Biochemist: The target is the universal stress protein from Desulfovermiculus.

Target sequence: MESADLSIRGERILVALDGSAPSNQALERAISLAKKCEKCRGKIFLIRVLEMSGQEDEGAEGQNRLVEDMKKNLGQIEQEVKKQGLECESTVYTGPQIAPLIVQEAKDKDIDIIAMGTHGWTGETAIVAMGSVARKVLCTSPCPVLIIPPNISEQKQAECTRS

Starting antibody Fv: VH: EVQLVESGGGLVQPGKSLKLSCEASGFDEDVYQDHWVRQAPGRGLESVAYISVLDVIIKYADAVKGRFTVSRDNAKNLLFLQMNILKSEDTAMYYCARQIDYQLYWGQGTMVTVSS VL: DIQMTQSPSSLPASLGDRVTINCQASQDIGGYLNWYQQKPGKAPKLLIYYASNLADGVPSRFSGSGSGRDSSFTISSLESEDIGSYYCQQSLQDLLTFGPGTKLEIK

A model of the two together, with the target as the first chain:
Amino acid sequence: MESADLSIRGERILVALDGSAPSNQALERAISLAKKCEKCRGKIFLIRVLEMSGQEDEGAEGQNRLVEDMKKNLGQIEQEVKKQGLECESTVYTGPQIAPLIVQEAKDKDIDIIAMGTHGWTGETAIVAMGSVARKVLCTSPCPVLIIPPNISEQKQAECTRS
Amino acid sequence: EVQLVESGGGLVQPGKSLKLSCEASGFDEDVYQDHWVRQAPGRGLESVAYISVLDVIIKYADAVKGRFTVSRDNAKNLLFLQMNILKSEDTAMYYCARQIDYQLYWGQGTMVTVSS
Amino acid sequence: DIQMTQSPSSLPASLGDRVTINCQASQDIGGYLNWYQQKPGKAPKLLIYYASNLADGVPSRFSGSGSGRDSSFTISSLESEDIGSYYCQQSLQDLLTFGPGTKLEIK
């Protein structure tokens, strides 16, 4: 085991997950990127934020169950990432503002790249919140952000570039 | 030139098992997602299972959870669907499909008939 | 968990007609919605992706619009080769969900 001898630091990538296909695709891209360095060992950091919709009376037990379900799901994903030969850790946060929590985690963990989708699925009912989160993360991120856009054909992307 | 070819369908009795295979060829991409989608005769399309390229994310339709298992052998470019405890409502044409970006590439399908 | 509905289920139309098919999702899916055409005995063919983008090689008489929960698909002038079944499909979740389909027939 020569992990102590690796002088070249691998990529530290924070993946913001919300259960949507775009966020899971961001994870797949992050894993691929982290594996490109043969001489170094990348690390994947998984973050899931449960947005609190104010001071609702839905009860602490309901929110605790959601958090525990998210932790179980992230734990399963964490194990699959480790099977790819990467270090991985995961964190679930709750809070009123998703983007600041993602940005702060990136600072606290010395993240090289944040990976996320452009649109997403929010817990409990709403699907759209990650679009605005992605925009806010881009404006305040301490590091580069890898955004997985809505799927667009290569031909359509080339036309947009030319015009 | 890209191709997906399903095999393993047939007539089986309720409660029995069947394993479907899908052979992928001609694909260059290293990031994709694979699907099993079924279509009962005269009915619409129903997604059955999902597996990401690294097997990190796997999902099943509620109707088949606990009975079906999707898996892959990347060295042989094979995708599998193990179907256990088959029911008459599982009778359908089963397609494998590979998703690359927005596009799904489909096989021609293999028919599974569950009848006593 | 996302359920899709379509209307109408069957649509007889004449050549040259403007044809519109509607799709509803049980939840807000943003623009993560595709439209497929399926001919009998064939695999589905993608026509529209991300609500309004025309797939490669698809004629410009096809179009899509909508966002959130409600989307529509339009053929501006029906041609004989457009006969078949049409499905909407959400792409926000990993496990895809298709609408029940609309059978388009020439009367």

Structural biologist: Every structure and binding outcome we discuss is a computational prediction, not a measurement.

Biochemist: Numbering each chain sequentially, is heavy V56K likely to make the binder stickier toward the target?

Structural biologist: No, it is predicted to be far less sticky. Heavy Val56, in CDR-H2, rests against target Ile31 and Glu80. Lysine might pair with the glutamate, but the mutant cannot be placed reliably, suggesting that this spot needs a nonpolar side chain.

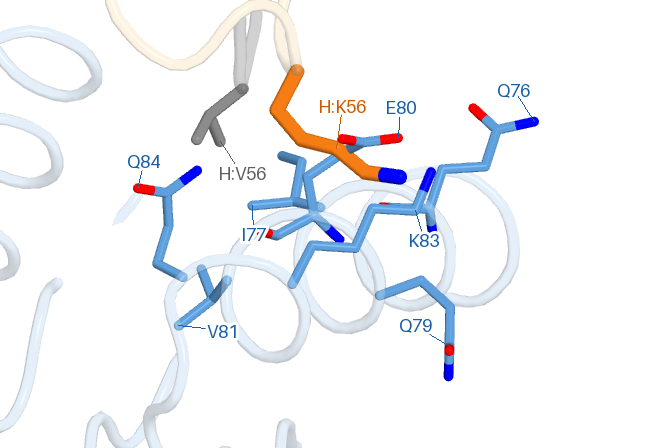
Heavy V56K is overlaid on the earlier pose near target Glu80 and Gln84, with the old side chain gray, the new one orange and target residues blue. The close-ups each come from a single predicted structure, whose polar contacts are dashed; the text follows the consensus of the predictions, so the two can differ.

Biochemist: How does heavy Y102H with light Q27W/Y32L/D94Y look for binding?

Structural biologist: Poor; predicted binding deteriorates sharply. In the baseline, heavy Tyr102 meets target Asn151 and Ile152, light Tyr32 lies against target Pro22, His119 and Pro150, and light Asp94 hydrogen-bonds to target Asn24. Only light Gln27 lacks a steady partner. The mutant has no dependable binding mode, and no single substitution can be blamed.

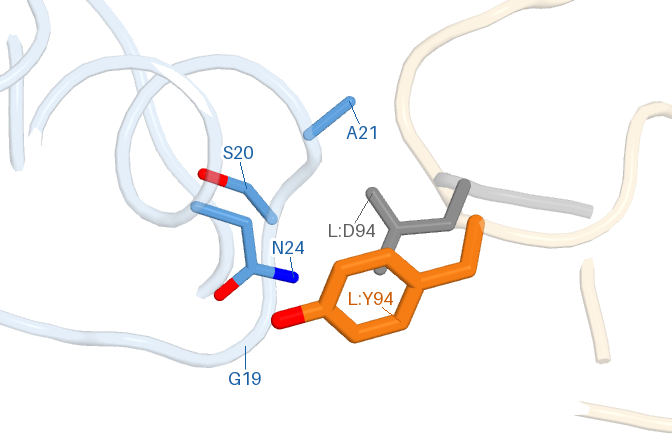
Light D94Y is overlaid on the earlier pose near target Ala21 and Asn24.

Biochemist: After heavy I57E, how well does this binder bind?

Structural biologist: The prediction is much less well than before, with its placement uncertain. Heavy Ile57 contacts target Asn24 and Ile77. Glutamate probably sacrifices that packing while bringing negative charge toward target Glu28.

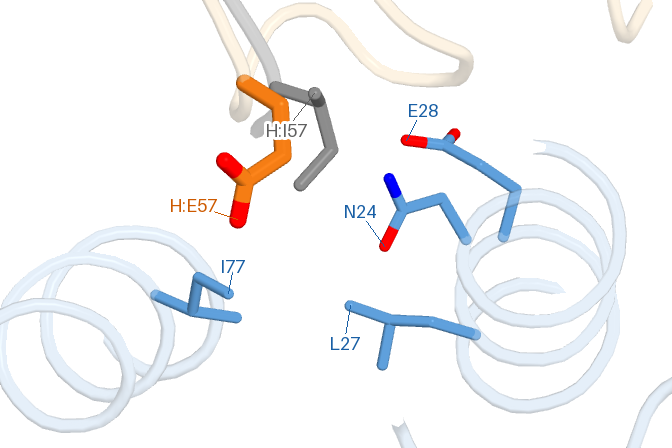
Heavy I57E is overlaid on the earlier pose near target Asn24, Glu28 and Ile77.

Biochemist: Is heavy S52E/L54Y with light Y32L/Y49F likely to make it stickier?

Structural biologist: No, expect it to be far less sticky. Heavy Ser52 normally hydrogen-bonds to target Glu28, which glutamate could repel. The other substitutions alter heavy Leu54 beside target Ile31 and Gln84, remove light Tyr32's ring, and delete light Tyr49's hydroxyl near target Ser153. No reliable complex emerges, and their effects cannot be separated.

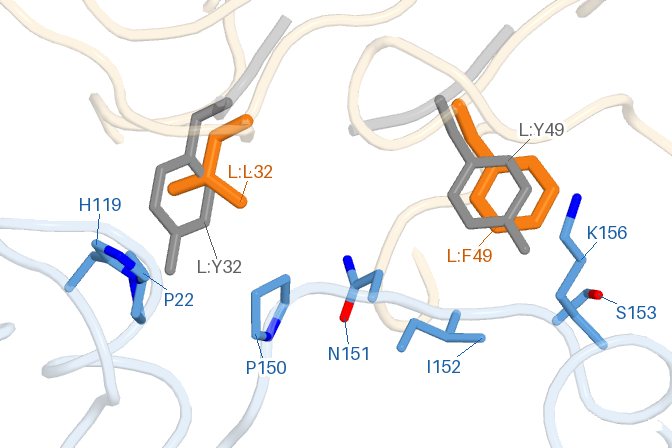
Light Y32L/Y49F is overlaid on the earlier pose near target Pro22, His119 and Ser153.

Biochemist: How does light L92H look?

Structural biologist: Unremarkable, with predicted binding about unchanged. This CDR-L3 position keeps its backbone hydrogen bond to target Ala21, and histidine adds contact with target Ser20. The binder shifts, bringing light Tyr50 against target Trp121 but parting light Tyr49 from target Asn151 and Ser153. Gains and losses may cancel; the starting design remains the baseline.

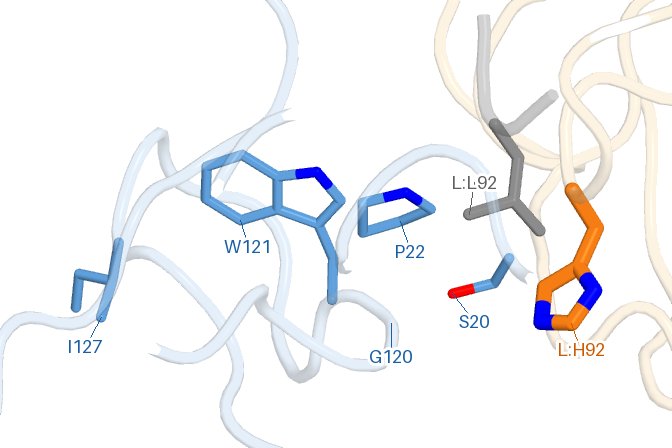
Light L92H is shown near target Ser20, Pro22 and Trp121.

Biochemist: After heavy L54N, how well does it bind?

Structural biologist: Better than before, the predictions say. Asparagine gives up leucine's contact with target Ile31, but hydrogen-bonds to target Glu28 and Lys35 and keeps the backbone bond to target Gln84. An amide seems to suit these charged neighbours. Elsewhere, heavy Asp30 gains a salt bridge to target Arg29, while light Tyr49 loses its bond to target Ser153. This becomes the baseline.

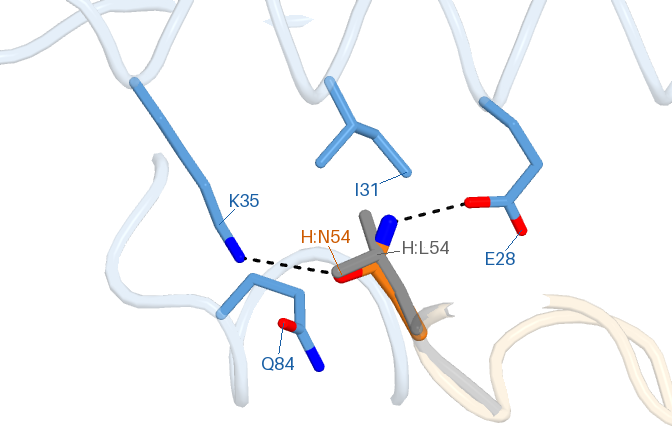
Heavy L54N is shown with target Glu28, Ile31, Lys35 and Gln84.

Biochemist: Is light Y49F alone likely to make it stickier?

Structural biologist: No, modelled binding is about the same. This framework tyrosine now only grazes target Asn151, and phenylalanine makes no lasting contact, so there seems little to lose. Tyrosine stays.

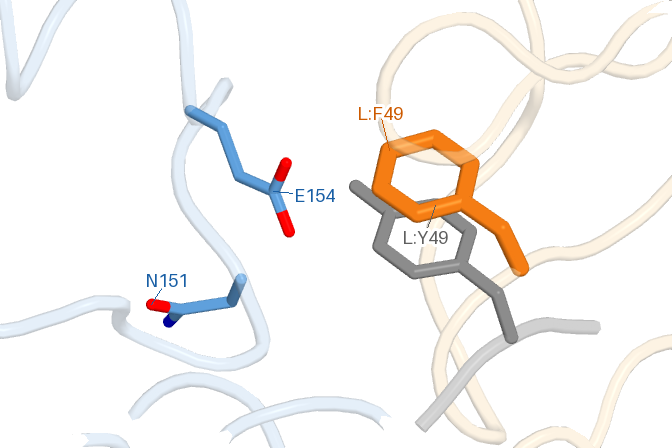
Light Y49F is shown near target Asn151 and Glu154.

Biochemist: How does light D94W look for binding?

Structural biologist: Poor; computed binding falls steeply. Light Asp94, in CDR-L3, hydrogen-bonds to target Asn24. Tryptophan lacks the carboxylate and may be too bulky, although the mutant's placement is too uncertain to tell.

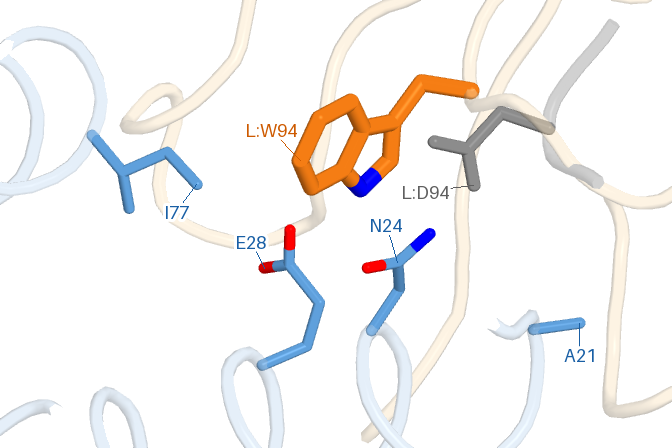
Light D94W is shown near target Ala21 and Asn24.

Biochemist: After light G31F, how well does it bind?

Structural biologist: It is expected to bind better. This CDR-L1 glycine only brushes target Gly120, whereas phenylalanine reaches target Trp121 and Pro149, plausibly burying more nonpolar surface. The binder shifts, and light Tyr50 also meets target Pro149, though losses include heavy Asp30's salt bridge. The substitution joins the baseline.

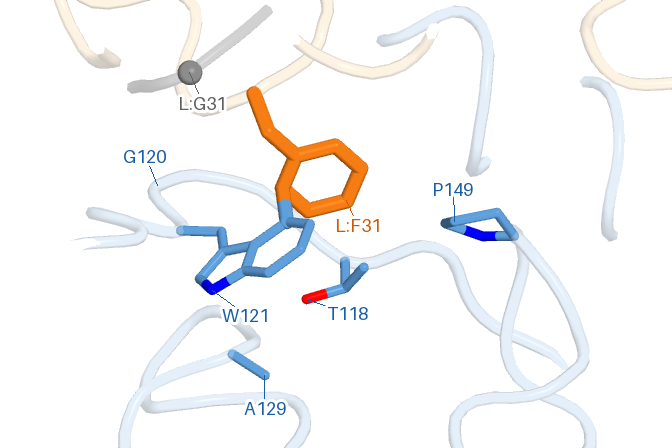
Light G31F is shown with target Gly120, Trp121 and Pro149.

Biochemist: Is heavy S52D likely to make it stickier?

Structural biologist: No, it is predicted to be much less sticky, with no settled binding mode. Serine hydrogen-bonds to target Glu28; aspartate would put two negative charges together, which this version of the loop apparently cannot accommodate.

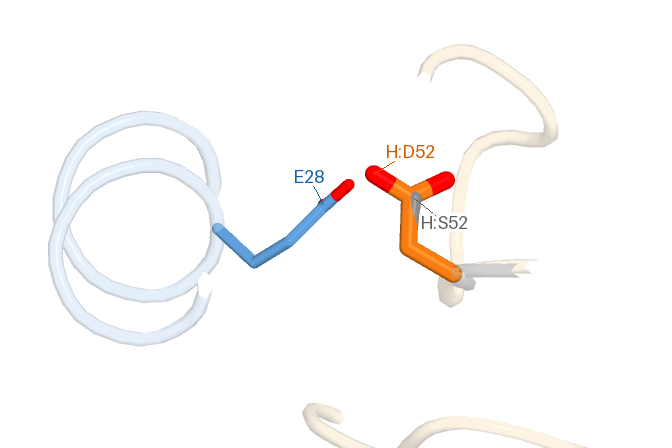
Heavy S52D is overlaid on the earlier pose beside target Glu28.

Biochemist: How does heavy N54L/D55G/V56I with light F31G look?

Structural biologist: Poor; modelled binding deteriorates. Heavy position 54 loses its hydrogen bonds, and light position 31 lets go of target Trp121 and Pro149. Heavy Gly55 drops a faint contact with target Glu80, which heavy Ile56 still meets. Undoing both earlier gains is the likely cause, though nothing isolates it.

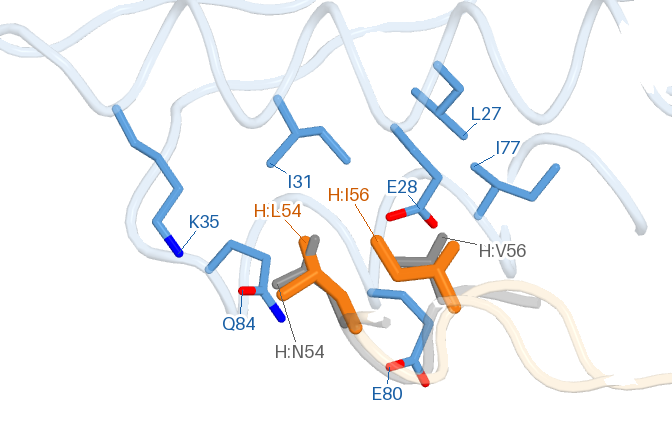
Heavy N54L/V56I is shown with target Glu28, Ile31, Glu80 and Gln84.

Biochemist: After light L92V, how well does it bind?

Structural biologist: Less well, by prediction. The backbone bond to target Ala21 survives, but leucine's contact with target His119 goes, perhaps because valine is shorter. Light Phe31 also trades target Pro149 for Gly123. Leucine stays.

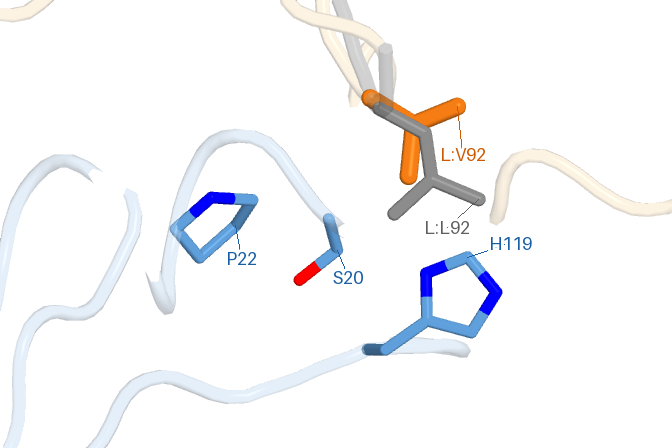
Light L92V is shown near target Ser20, Pro22 and His119.

Biochemist: Is heavy S52D/V53S/D55P/V56I likely to make it stickier?

Structural biologist: Yes, it is predicted to be stickier, and becomes the baseline. Where valine met only target Glu80, heavy Ile56 also reaches target Ile31, Val81 and Gln84. Heavy Pro55 makes little contact but may stiffen the loop, and heavy Asn54 loses its hydrogen bonds. Heavy Asp52 sits near the like charge of target Glu28, but heavy Ser53 and Gln33 now hydrogen-bond to that glutamate. This may explain why an aspartate that is harmful alone is tolerated here, though credit belongs to the whole set.

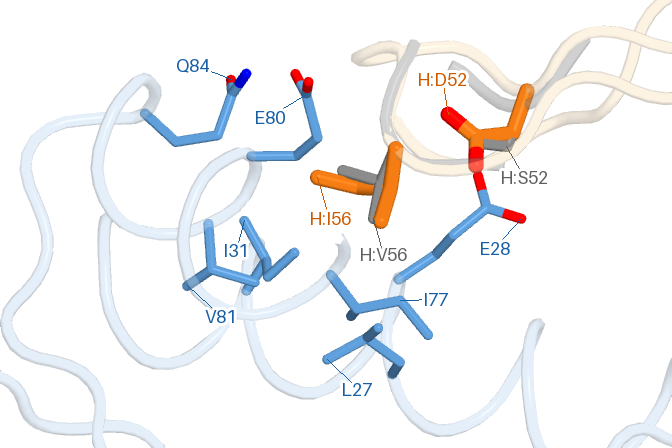
Heavy S52D/V56I is shown with target Glu28, Ile31, Glu80 and Val81.

Biochemist: How does light L92N look for binding?

Structural biologist: Unremarkable, with computed binding much the same. Asparagine keeps the backbone bond to target Ala21 and replaces leucine's packing against target His119 with a hydrogen bond, apparently an even trade. Light Tyr32 also gains a bond to the backbone of target Ile148. The baseline stands.

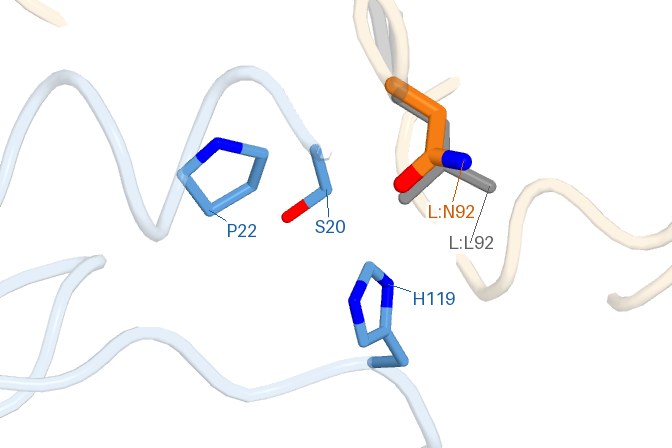
Light L92N is shown near target Ser20, Pro22 and His119.

Biochemist: After light S91A, how well does it bind?

Structural biologist: Expect about as well as before. Serine only skims target Ala21 and Pro22, and alanine still skims the former, so the hydroxyl seems to contribute little. Serine stays.

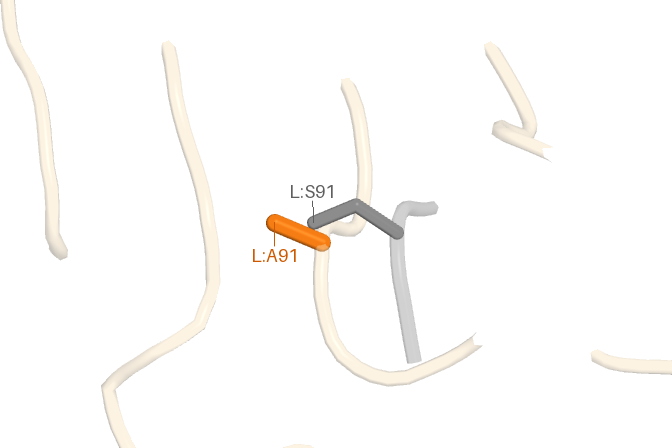
Light S91A is shown with no target residue close enough to draw.

Biochemist: Is heavy D52S/N54L/P55D with light F31G likely to make it stickier?

Structural biologist: No, predicted binding is far weaker. Heavy Ser52 regains its bond to target Glu28, heavy Leu54 regains target Ile31, and heavy Asp55 remains peripheral. But light position 31 loses target Gly120, Pro149 and Ile152, the binder shifts, and heavy Ile56 leaves target Val81. Lost packing on both chains may outweigh the restored contacts.

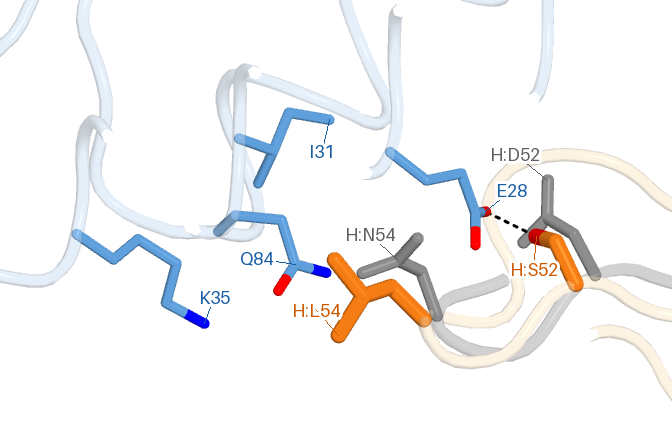
Heavy D52S/N54L is shown with target Glu28, Ile31 and Gln84.

Biochemist: How does light F31I look?

Structural biologist: Unremarkable; predicted binding holds about level. Isoleucine keeps target Ile152 and exchanges target Gly120 and Pro149 for Ala129, suggesting that nonpolar bulk matters more than an aromatic ring. Phenylalanine stays.

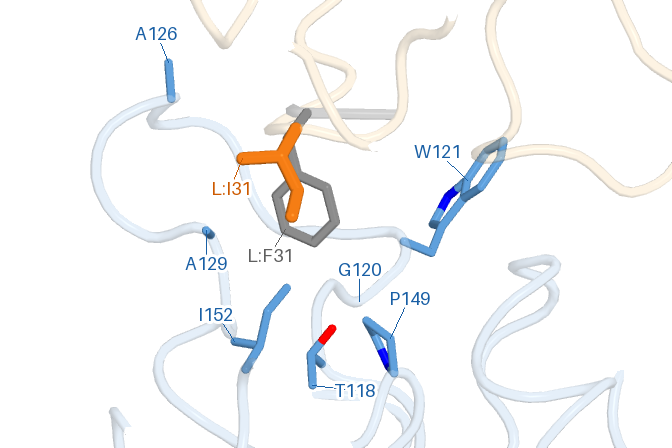
Light F31I is shown with target Ala129, Pro149 and Ile152.

Biochemist: Which design comes out best overall?

Structural biologist: The one carrying heavy S52D/V53S/L54N/D55P/V56I and light G31F. It is predicted to bind far better than the start, with a confidently modelled interface.

Final sequence: VH: EVQLVESGGGLVQPGKSLKLSCEASGFDEDVYQDHWVRQAPGRGLESVAYIDSNPIIIKYADAVKGRFTVSRDNAKNLLFLQMNILKSEDTAMYYCARQIDYQLYWGQGTMVTVSS VL: DIQMTQSPSSLPASLGDRVTINCQASQDIGFYLNWYQQKPGKAPKLLIYYASNLADGVPSRFSGSGSGRDSSFTISSLESEDIGSYYCQQSLQDLLTFGPGTKLEIK

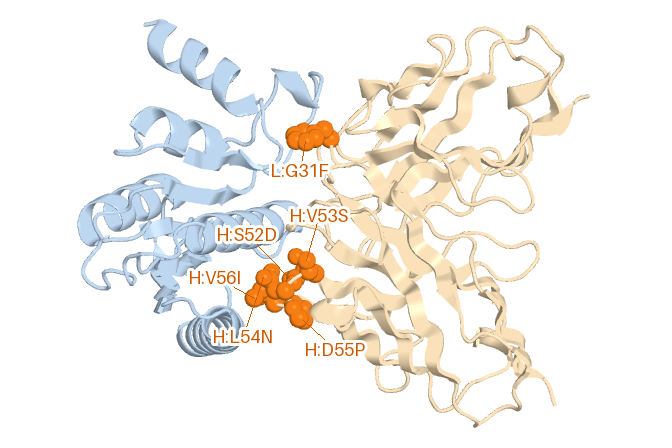
The final complex shows the target in pale blue, the binder in pale orange and side chains that differ from the start as orange spheres.

Biochemist: So what does this target want from a binder?

Structural biologist: The predictions favor nonpolar side chains on both chains: phenylalanine or isoleucine at light 31 near target Ile152, a branched one at heavy 56 against target Ile31 and Val81, and isoleucine at heavy 57 beside target Asn24. They also favor hydrogen-bond donors around target Glu28, here heavy Gln33 and Ser53. Light Asp94 is worth keeping for target Asn24, and probably light Tyr32 for target Pro22 and His119, though it never changes alone. Light 92 bonds through its backbone and tolerates leucine, histidine or asparagine better than valine.

They disfavor lysine at heavy 56, glutamate at heavy 57, a bulky aromatic at light 94, glycine at light 31, and an acid at heavy 52 without the accompanying loop substitutions.